The binder covers a largely helical patch on a Ref family recombination enhancement nuclease from Yersiniaceae, where leucines, tyrosines and a valine lie beside polar residues and stretches of loop.

Target: MKKADEKHVRAVVELGCIACYLDSGQLETPAEVHHVRVGQGAAQRAGWKQVLPLCPDHHRLGMNGKIAIHRGAKTFAAKYGSEVELLQVVESLVNGGSHD

Starting nanobody: QVQLQESGGGLVQAGGSLRLSCAAAGRTSSILFAGWFRQAPGKEREFVGTMLWDVSYTYYADSVKGRFIISRDNAKNTVYLQMNSLKPEDTAVYYCAATEYGRGSPYQPDYWGQGTQVTVSS

Predicted complex (target, then binder):
């Protein structure tokens, strides 16, 4: 993994769970890396740029009233948007301090 | 600083449609989110929806999802709220709101407009 990819993944994880952020505006909820598999139109986004930060509940467990993407991808997308859309949100938040 | 001015409010019958506009002025390059809140009489101000300023991502409260559409005209620094299938429960003062870069969130905007009244009659 290139150093630029490691830096990107670290920045994404440090944002915290993107679904918690959309639910309540809370940043920095501890997050896991969710690897996005996008369709034909996104082949060049494979690898380390296609990661979403999700807490364990939104990623896998679905506890505490949360929708887990691994337990119901359609229900998750209906609430938060598609994985491609969420990658745009994450990119905007990672780059939100770019004026620095 | 950013100044926000809403327009387009009014009286509309249930089932009808209305489009609100929010013109942004000032340091608009600092905006991360732009969106809408509303406040009905006797209720707390509530989130309606938001849009990332530079991309087409939108996020809506469950009560309006599928009926309301937020969009932006990049050339005019203007955010729109298209309200369809309106219900009497949508009656409220609608506020445009913007969040700057940084630790901002769409639920804690940095700037507010003065509001525009929307009244949905049955």
């Amino acid at each position: 993994m290139k150093k630029a990819d490691e830096k990107h993944v670290r920045a994404v994880v440090e944002l915290g769970c993107i679904a918690c952020y959309l639910d309540s505006g809370q940043l920095e909820t501890p997050a896991e890396v969710h690897h996005v598999r996008v369709g034909q139109g996104a082949a060049q986004r494979a690898g380390w740029k296609q990661v979403l930060p999700l807490c364990p509940d939104h990623h896998r467990l679905g506890m505490n009233g949360k929708i887990a993407i691994h337990r119901g991808a359609k229900t998750f997308a209906a609430k938060y948007g598609s994985e491609v859309e969420l990658l745009q949100v994450v990119e905007s938040l990672v780059n939100g301090g770019s004026h620095d | 600083q950013v100044q926000l001015q809403e327009s387009g409010g009014g009286l509309v019958q249930a089932g009808g449609s209305l489009r609100l506009s929010c013109a942004a002025a000032g340091r608009t390059s600092s905006i991360l989110f732009a969106g809408w809140f509303r406040q009905a009489p006797g209720k707390e101000r509530e989130f309606v929806g938001t849009m990332l300023w530079d991309v087409s991502y939108t996020y809506y409260a469950d009560s309006v999802k599928g009926r309301f559409i937020i969009s932006r005209d990049n050339a005019k620094n203007t955010v729109y709220l298209q309200m369809n299938s309106l219900k009497p429960e949508d009656t409220a003062v609608y506020y445009c709101a913007a969040t700057e870069y940084g630790r901002g969130s769409p639920y804690q905007p940095d700037y507010w407009g003065q509001g525009t009244q929307v009244t949905v009659s049955s």

Numbering runs sequentially along each chain, not by an antibody scheme, and every swap is in the nanobody. All structures and outcomes are computed: a prediction of the interface, not an experiment, judges each mutant.

Q: Y57 in CDR2 lies against target L22, E85, L86 and V89 and hydrogen-bonds to the Y80 backbone, while P106 in CDR3 touches target Y21. What does Y57→L + P106→F do?

A: The modelled interaction gets far weaker, and no reliable pose emerges. Leucine cannot make the tyrosine's hydrogen bond and phenylalanine may be too bulky, but either swap could be responsible. The start remains the running best.

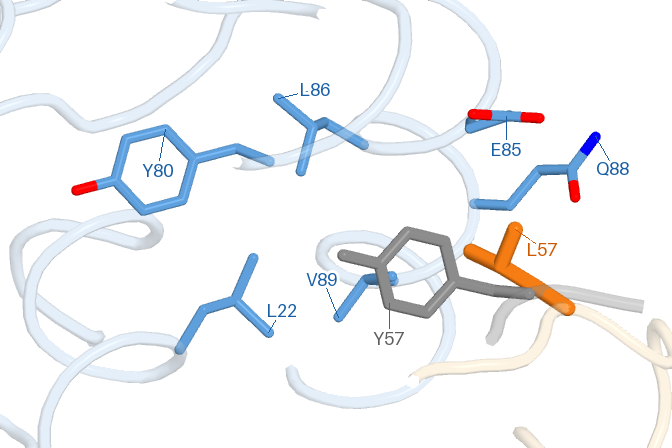
Y57→L among target L22, Y80, E85, L86 and V89, with the old side chain gray, the new one orange and target residues blue. Here and below, any dashes link polar atoms that lie close in one sampled model; the text counts only contacts that most of the models share.

Q: What about P106→L alone, at that contact with target Y21?

A: This strengthens the modelled interaction and becomes the running best. L106 packs against target Y21 and L22, and its backbone hydrogen-bonds to Y21. Binder Y59 also gains a bond to the target L22 backbone. Leucine probably helps through its nonpolar reach and the backbone NH that proline lacks.

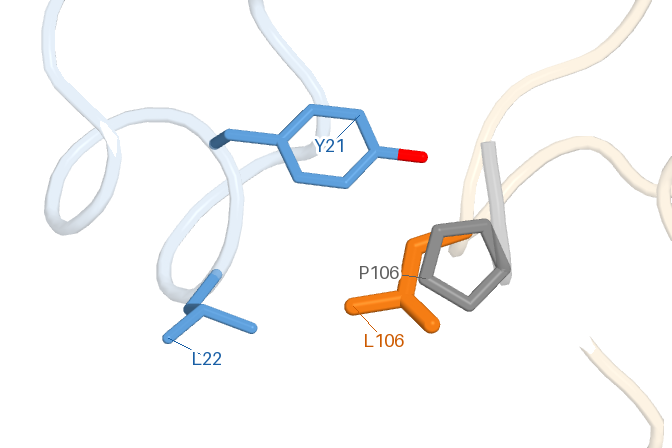
P106→L beside target Y21 and L22.

Q: How does L106→H fare against those two target residues?

A: The modelled interaction becomes much weaker. Histidine touches target L22 and bonds to its backbone but loses Y21. The pose shifts, and binder Y107 gives up some contacts. A polar ring seems ill suited to this greasy spot.

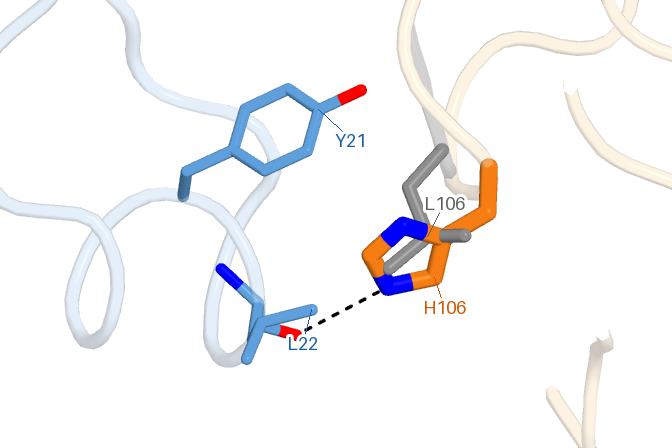
L106→H beside target Y21 and L22.

Q: And L106→W, again replacing the leucine on target Y21 and L22?

A: Tryptophan leaves the modelled interaction far weaker, with no dependable pose. Although hydrophobic, it is probably too large.

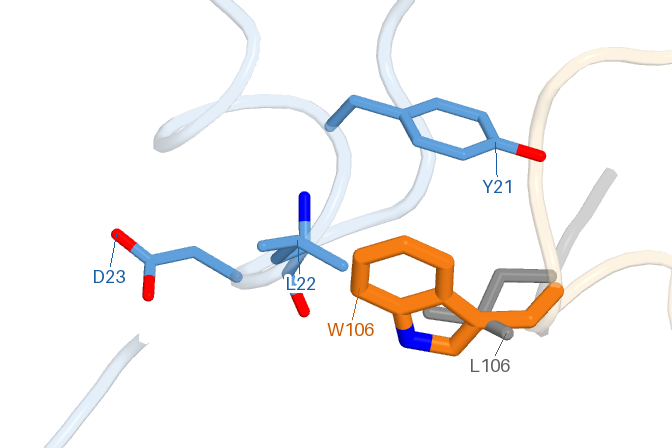
L106→W overlaid on the earlier pose, near target Y21, L22 and D23.

Q: D54 in CDR2 touches target H99, and Y101 in CDR3 rests on target G96. What follows from D54→S + Y101→K?

A: The modelled interaction weakens sharply, and the nanobody's placement is uncertain. Trading a flat ring for a flexible, charged chain may cost packing, though neither swap is tested alone.

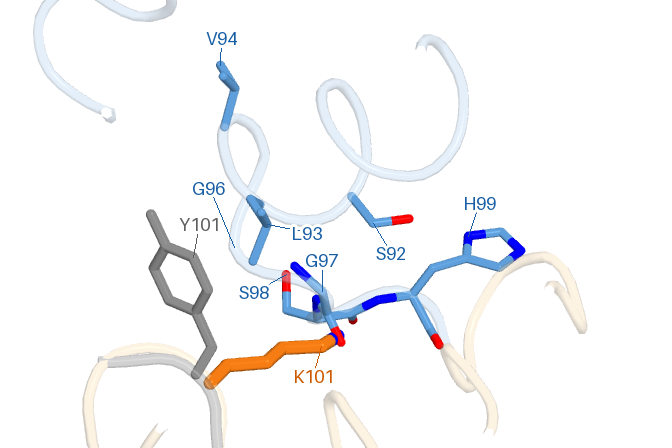
Y101→K overlaid on the earlier pose, near target S92, G96 and H99.

Q: Y59 in CDR2 contacts target L22 and Y80, and Y107 in CDR3 lies along target residues 22 to 25. Both hydrogen-bond to the target backbone. What comes of Y59→D + Y107→I?

A: A far weaker modelled interaction results, without a trustworthy pose. Both rings and their hydroxyls disappear, plausibly removing packing and hydrogen bonds together.

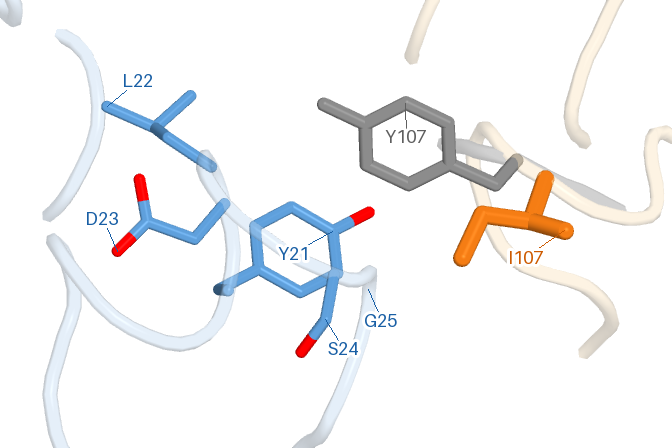
Y107→I overlaid on the earlier pose, along target Y21 to G25.

Q: S29 in CDR1 only grazes target G97. What happens with S29→P?

A: The modelled interaction gets much weaker. Proline makes no lasting contact, and binder Y59 loses its bond to the target L22 backbone. Local contacts do not explain so large a drop; proline may distort CDR1.

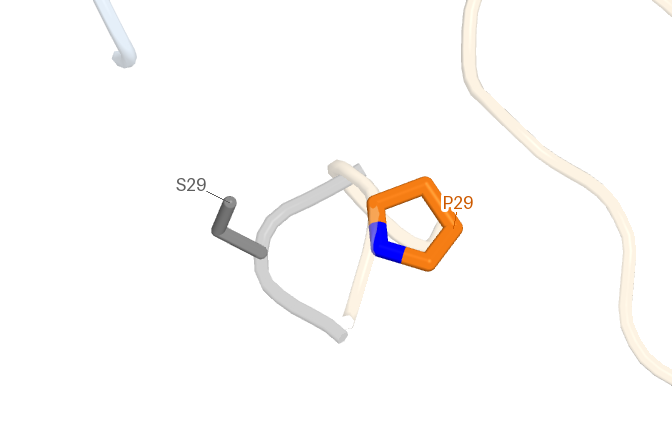
S29→P, with the old binder overlaid on the new pose and no target residue close enough to draw.

Q: Y101→F removes just the hydroxyl from the ring on target G96. What is the effect?

A: It greatly weakens the modelled interaction. The pose shifts, and F101 meets target D23, S24 and G25 instead. The hydroxyl may help position the loop, although no hydrogen bond to the target accounts for this.

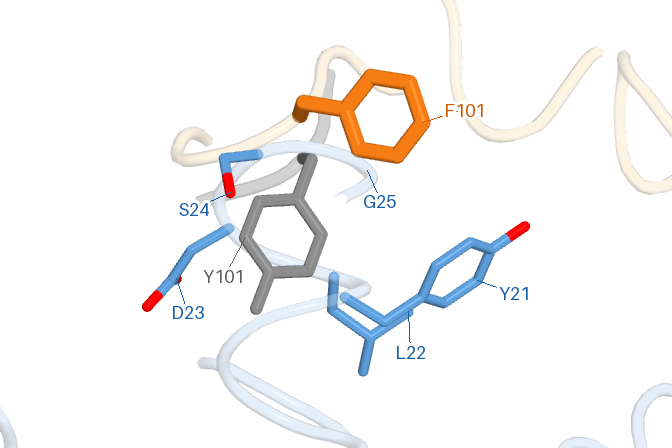
Y101→F near target D23, S24 and G25, with the old binder overlaid on the new pose.

Q: F33 in CDR1 leans on target Y21. What if F33→Y adds a hydroxyl?

A: The modelled interaction is far weaker, and no convincing pose is found. The polar group may lack room or a partner in these nonpolar surroundings.

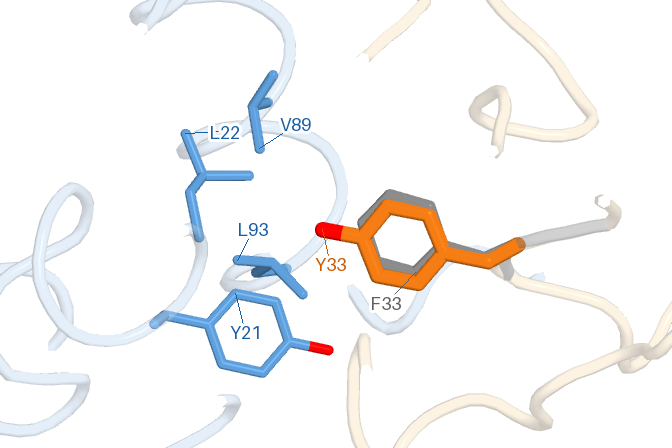
F33→Y overlaid on the earlier pose, near target Y21, L22, V89 and L93.

Q: What does D54→H do where the aspartate meets target H99?

A: The modelled interaction holds about steady, and the swap is not kept. Histidine only brushes H99, suggesting that this contact contributes little.

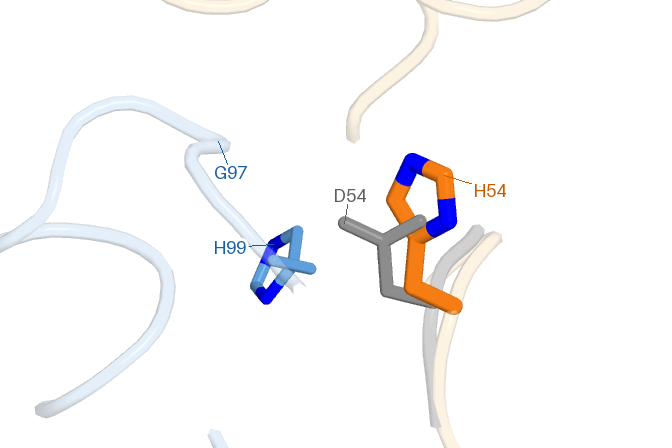
D54→H near target G97 and H99.

Q: Y59→K replaces the tyrosine that touches target L22 and Y80 and bonds to the L22 backbone. How does this mutant do?

A: Its modelled interaction is much weaker and its pose unresolved. Lysine probably cannot reproduce the ring's broad packing face.

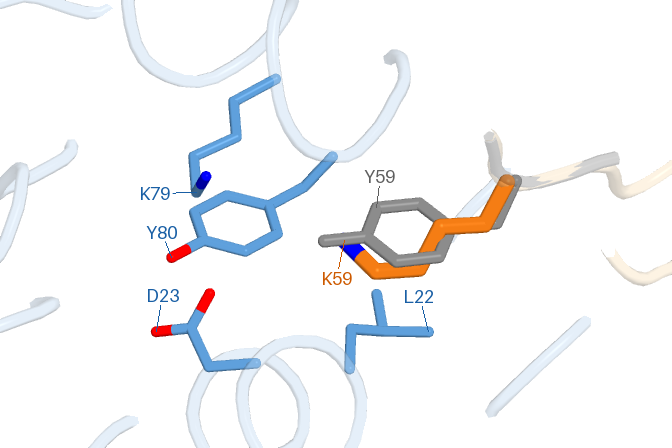
Y59→K overlaid on the earlier pose, near target L22, D23, K79 and Y80.

Q: With S29 skimming target G97 and L106 against target Y21 and L22, what does S29→G + L106→V bring?

A: The modelled interaction gets weaker. G29 only brushes target H99, and V106 scarcely reaches target Y21. Lost packing or a looser CDR1 could be the cause.

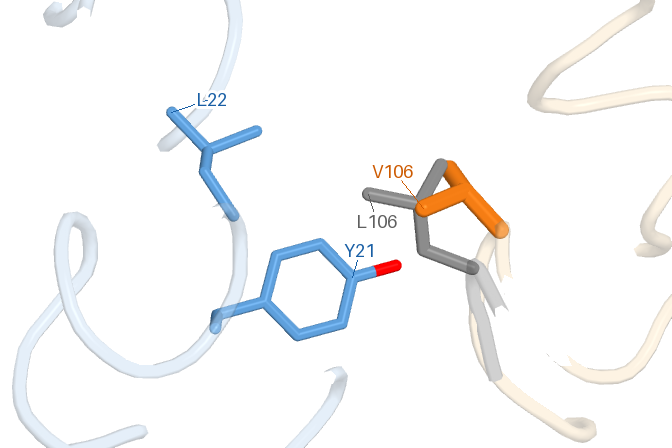
L106→V from the double mutant, beside target Y21 and L22.

Q: And if L106→V alone changes the contact with target Y21 and L22?

A: The modelled interaction again weakens, so this swap suffices for a loss. Valine hardly touches Y21, and the backbone bond and L22 contact are gone. It appears too short.

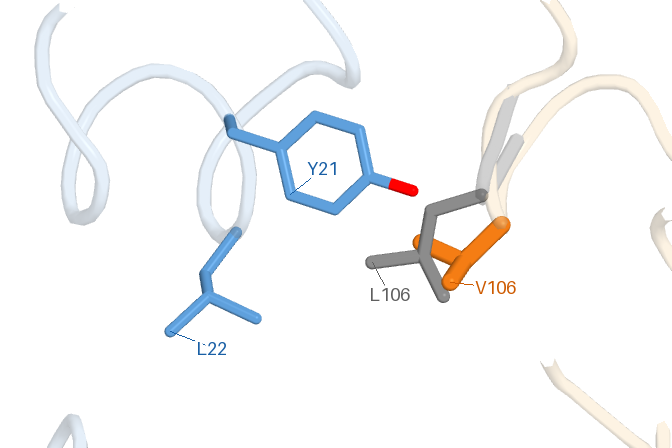
L106→V alone, beside target Y21 and L22.

Q: F33 touches target Y21, and L52 in CDR2 sits against target V89 and S92. Where does F33→L + L52→N lead?

A: To a far weaker modelled interaction, with no credible pose. Losing an aromatic ring, placing an amide beside valine, or both may disrupt nonpolar packing.

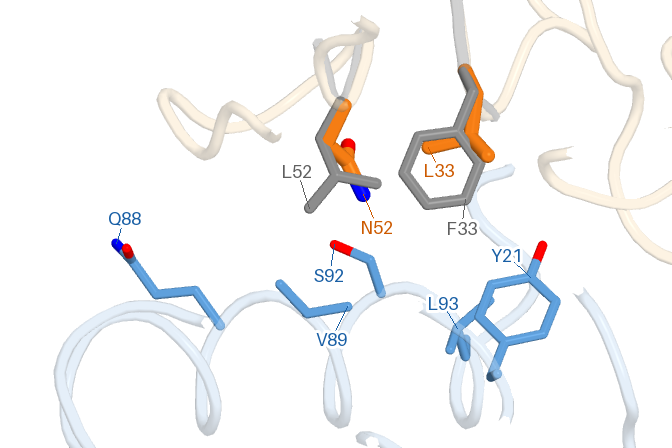
F33→L + L52→N overlaid on the earlier pose, near target Y21, V89 and S92.

Q: Near L52 and its contacts with target V89 and S92, binder V55 grazes target Q88. What about L52→T + V55→T?

A: The modelled interaction comes out weaker. Yet T52 keeps both contacts, while T55 packs against target Q88 and hydrogen-bonds to its backbone and to S92. Perhaps the new bonds do not repay the cost of stripping water from polar groups.

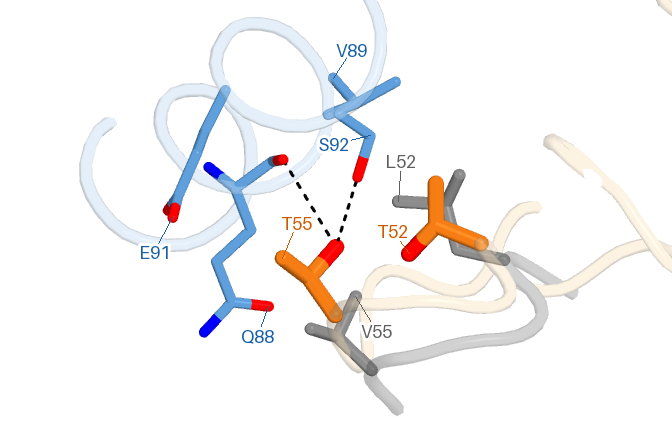
L52→T + V55→T beside target Q88, V89, E91 and S92.

Q: L32 in CDR1 rests on target S92 and L93, while G104 in CDR3 has no stable contact in the running best. What does L32→N + G104→R do?

A: The modelled interaction gets stronger, and both swaps join L106 in the running best. N32 hydrogen-bonds to target S92, and the R104 backbone bonds to target Y21. The amide may suit the serine, and replacing glycine may steady CDR3, but the credit cannot be divided.

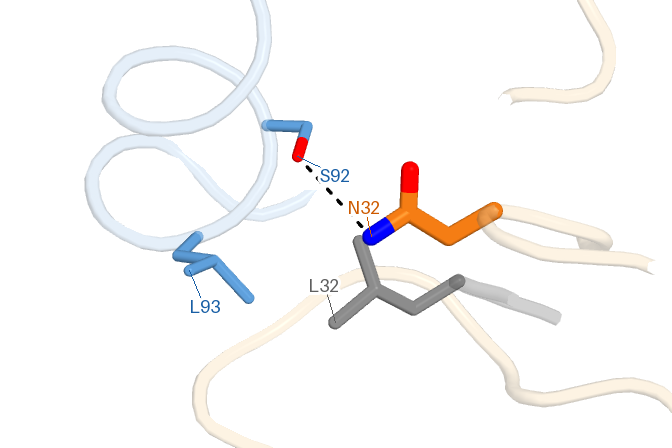
L32→N beside target S92 and L93.

Q: L52 now touches target Q88 and V89, and Y107 still lines target residues 22 to 25, bonding to the L22 and D23 backbones. How does L52→Q + Y107→Q fare?

A: The modelled interaction weakens greatly. Q52 bonds to target S92, but Q107 only skims target Y21, G25 and Q26. Binder Y59 switches its bond from target L22 to D23, and binder V55 and S105 lose packing. The new polar contacts apparently cannot replace what is lost.

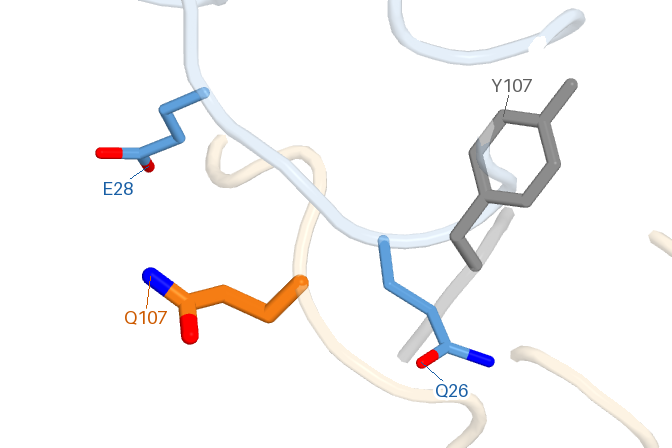
Y107→Q near target Q26 and E28, with the old binder overlaid on the new pose.

Q: Y57 spans target L22, E85, L86 and V89 and bonds to the Y80 backbone. What happens with Y57→M?

A: Methionine makes the modelled interaction far weaker, and the pose is unreliable. As with leucine earlier, hydrophobicity seems insufficient without the ring and hydroxyl.

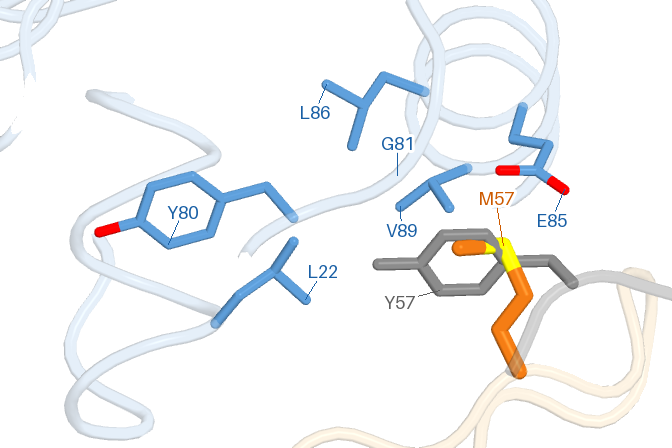
Y57→M among target L22, Y80, E85, L86 and V89.

Q: S105 in CDR3 sits against target G25. What does S105→Y do?

A: The modelled interaction becomes much weaker. Y105 finds no steady contact. Binder R104 gains packing on target L27, but it and L106 lose their backbone bonds to target Y21, and binder Y107 stops packing against target L22. The bulky ring probably rearranges the loop.

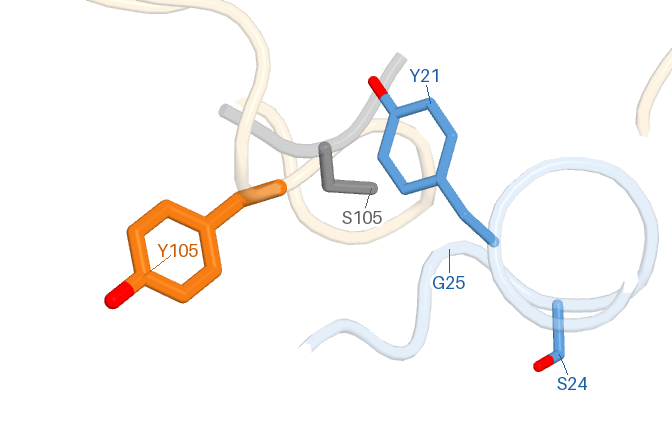
S105→Y near target Y21, S24 and G25.

The overall best carries L32→N + G104→R + P106→L, with a confidently predicted interface and a modelled interaction far stronger than the start's.

Final nanobody: QVQLQESGGGLVQAGGSLRLSCAAAGRTSSINFAGWFRQAPGKEREFVGTMLWDVSYTYYADSVKGRFIISRDNAKNTVYLQMNSLKPEDTAVYYCAATEYGRRSLYQPDYWGQGTQVTVSS

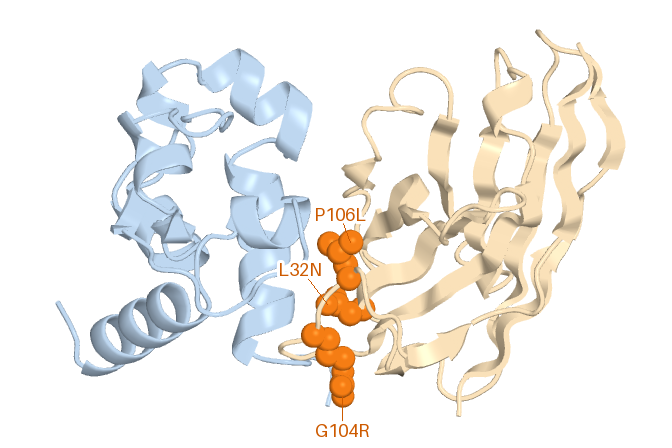
The final complex, with the target pale blue, the binder pale orange and the changed side chains as orange spheres.

The predictions favor a binder that surrounds target Y21 and L22 and hydrogen-bonds to nearby backbone. On the nanobody, that means tyrosines at 57, 59 and 107, although 107 is only changed in pairs, along with phenylalanine at 33 and tyrosine at 101. Position 106 does best with leucine, a medium-sized aliphatic side chain. N32 and R104 are favored together, as are a small residue at 105 and, less certainly, nonpolar ones at 52 and 55. Salt bridges from binder D62 and R103 to target K79 and E28, respectively, appear in the final model but are untested.

The predictions disfavor rings at 105 or 106, proline at 29, and replacing the interface aromatics, even by adding or removing one hydroxyl. Extra hydrogen bonds alone do not ensure a stronger modelled interaction.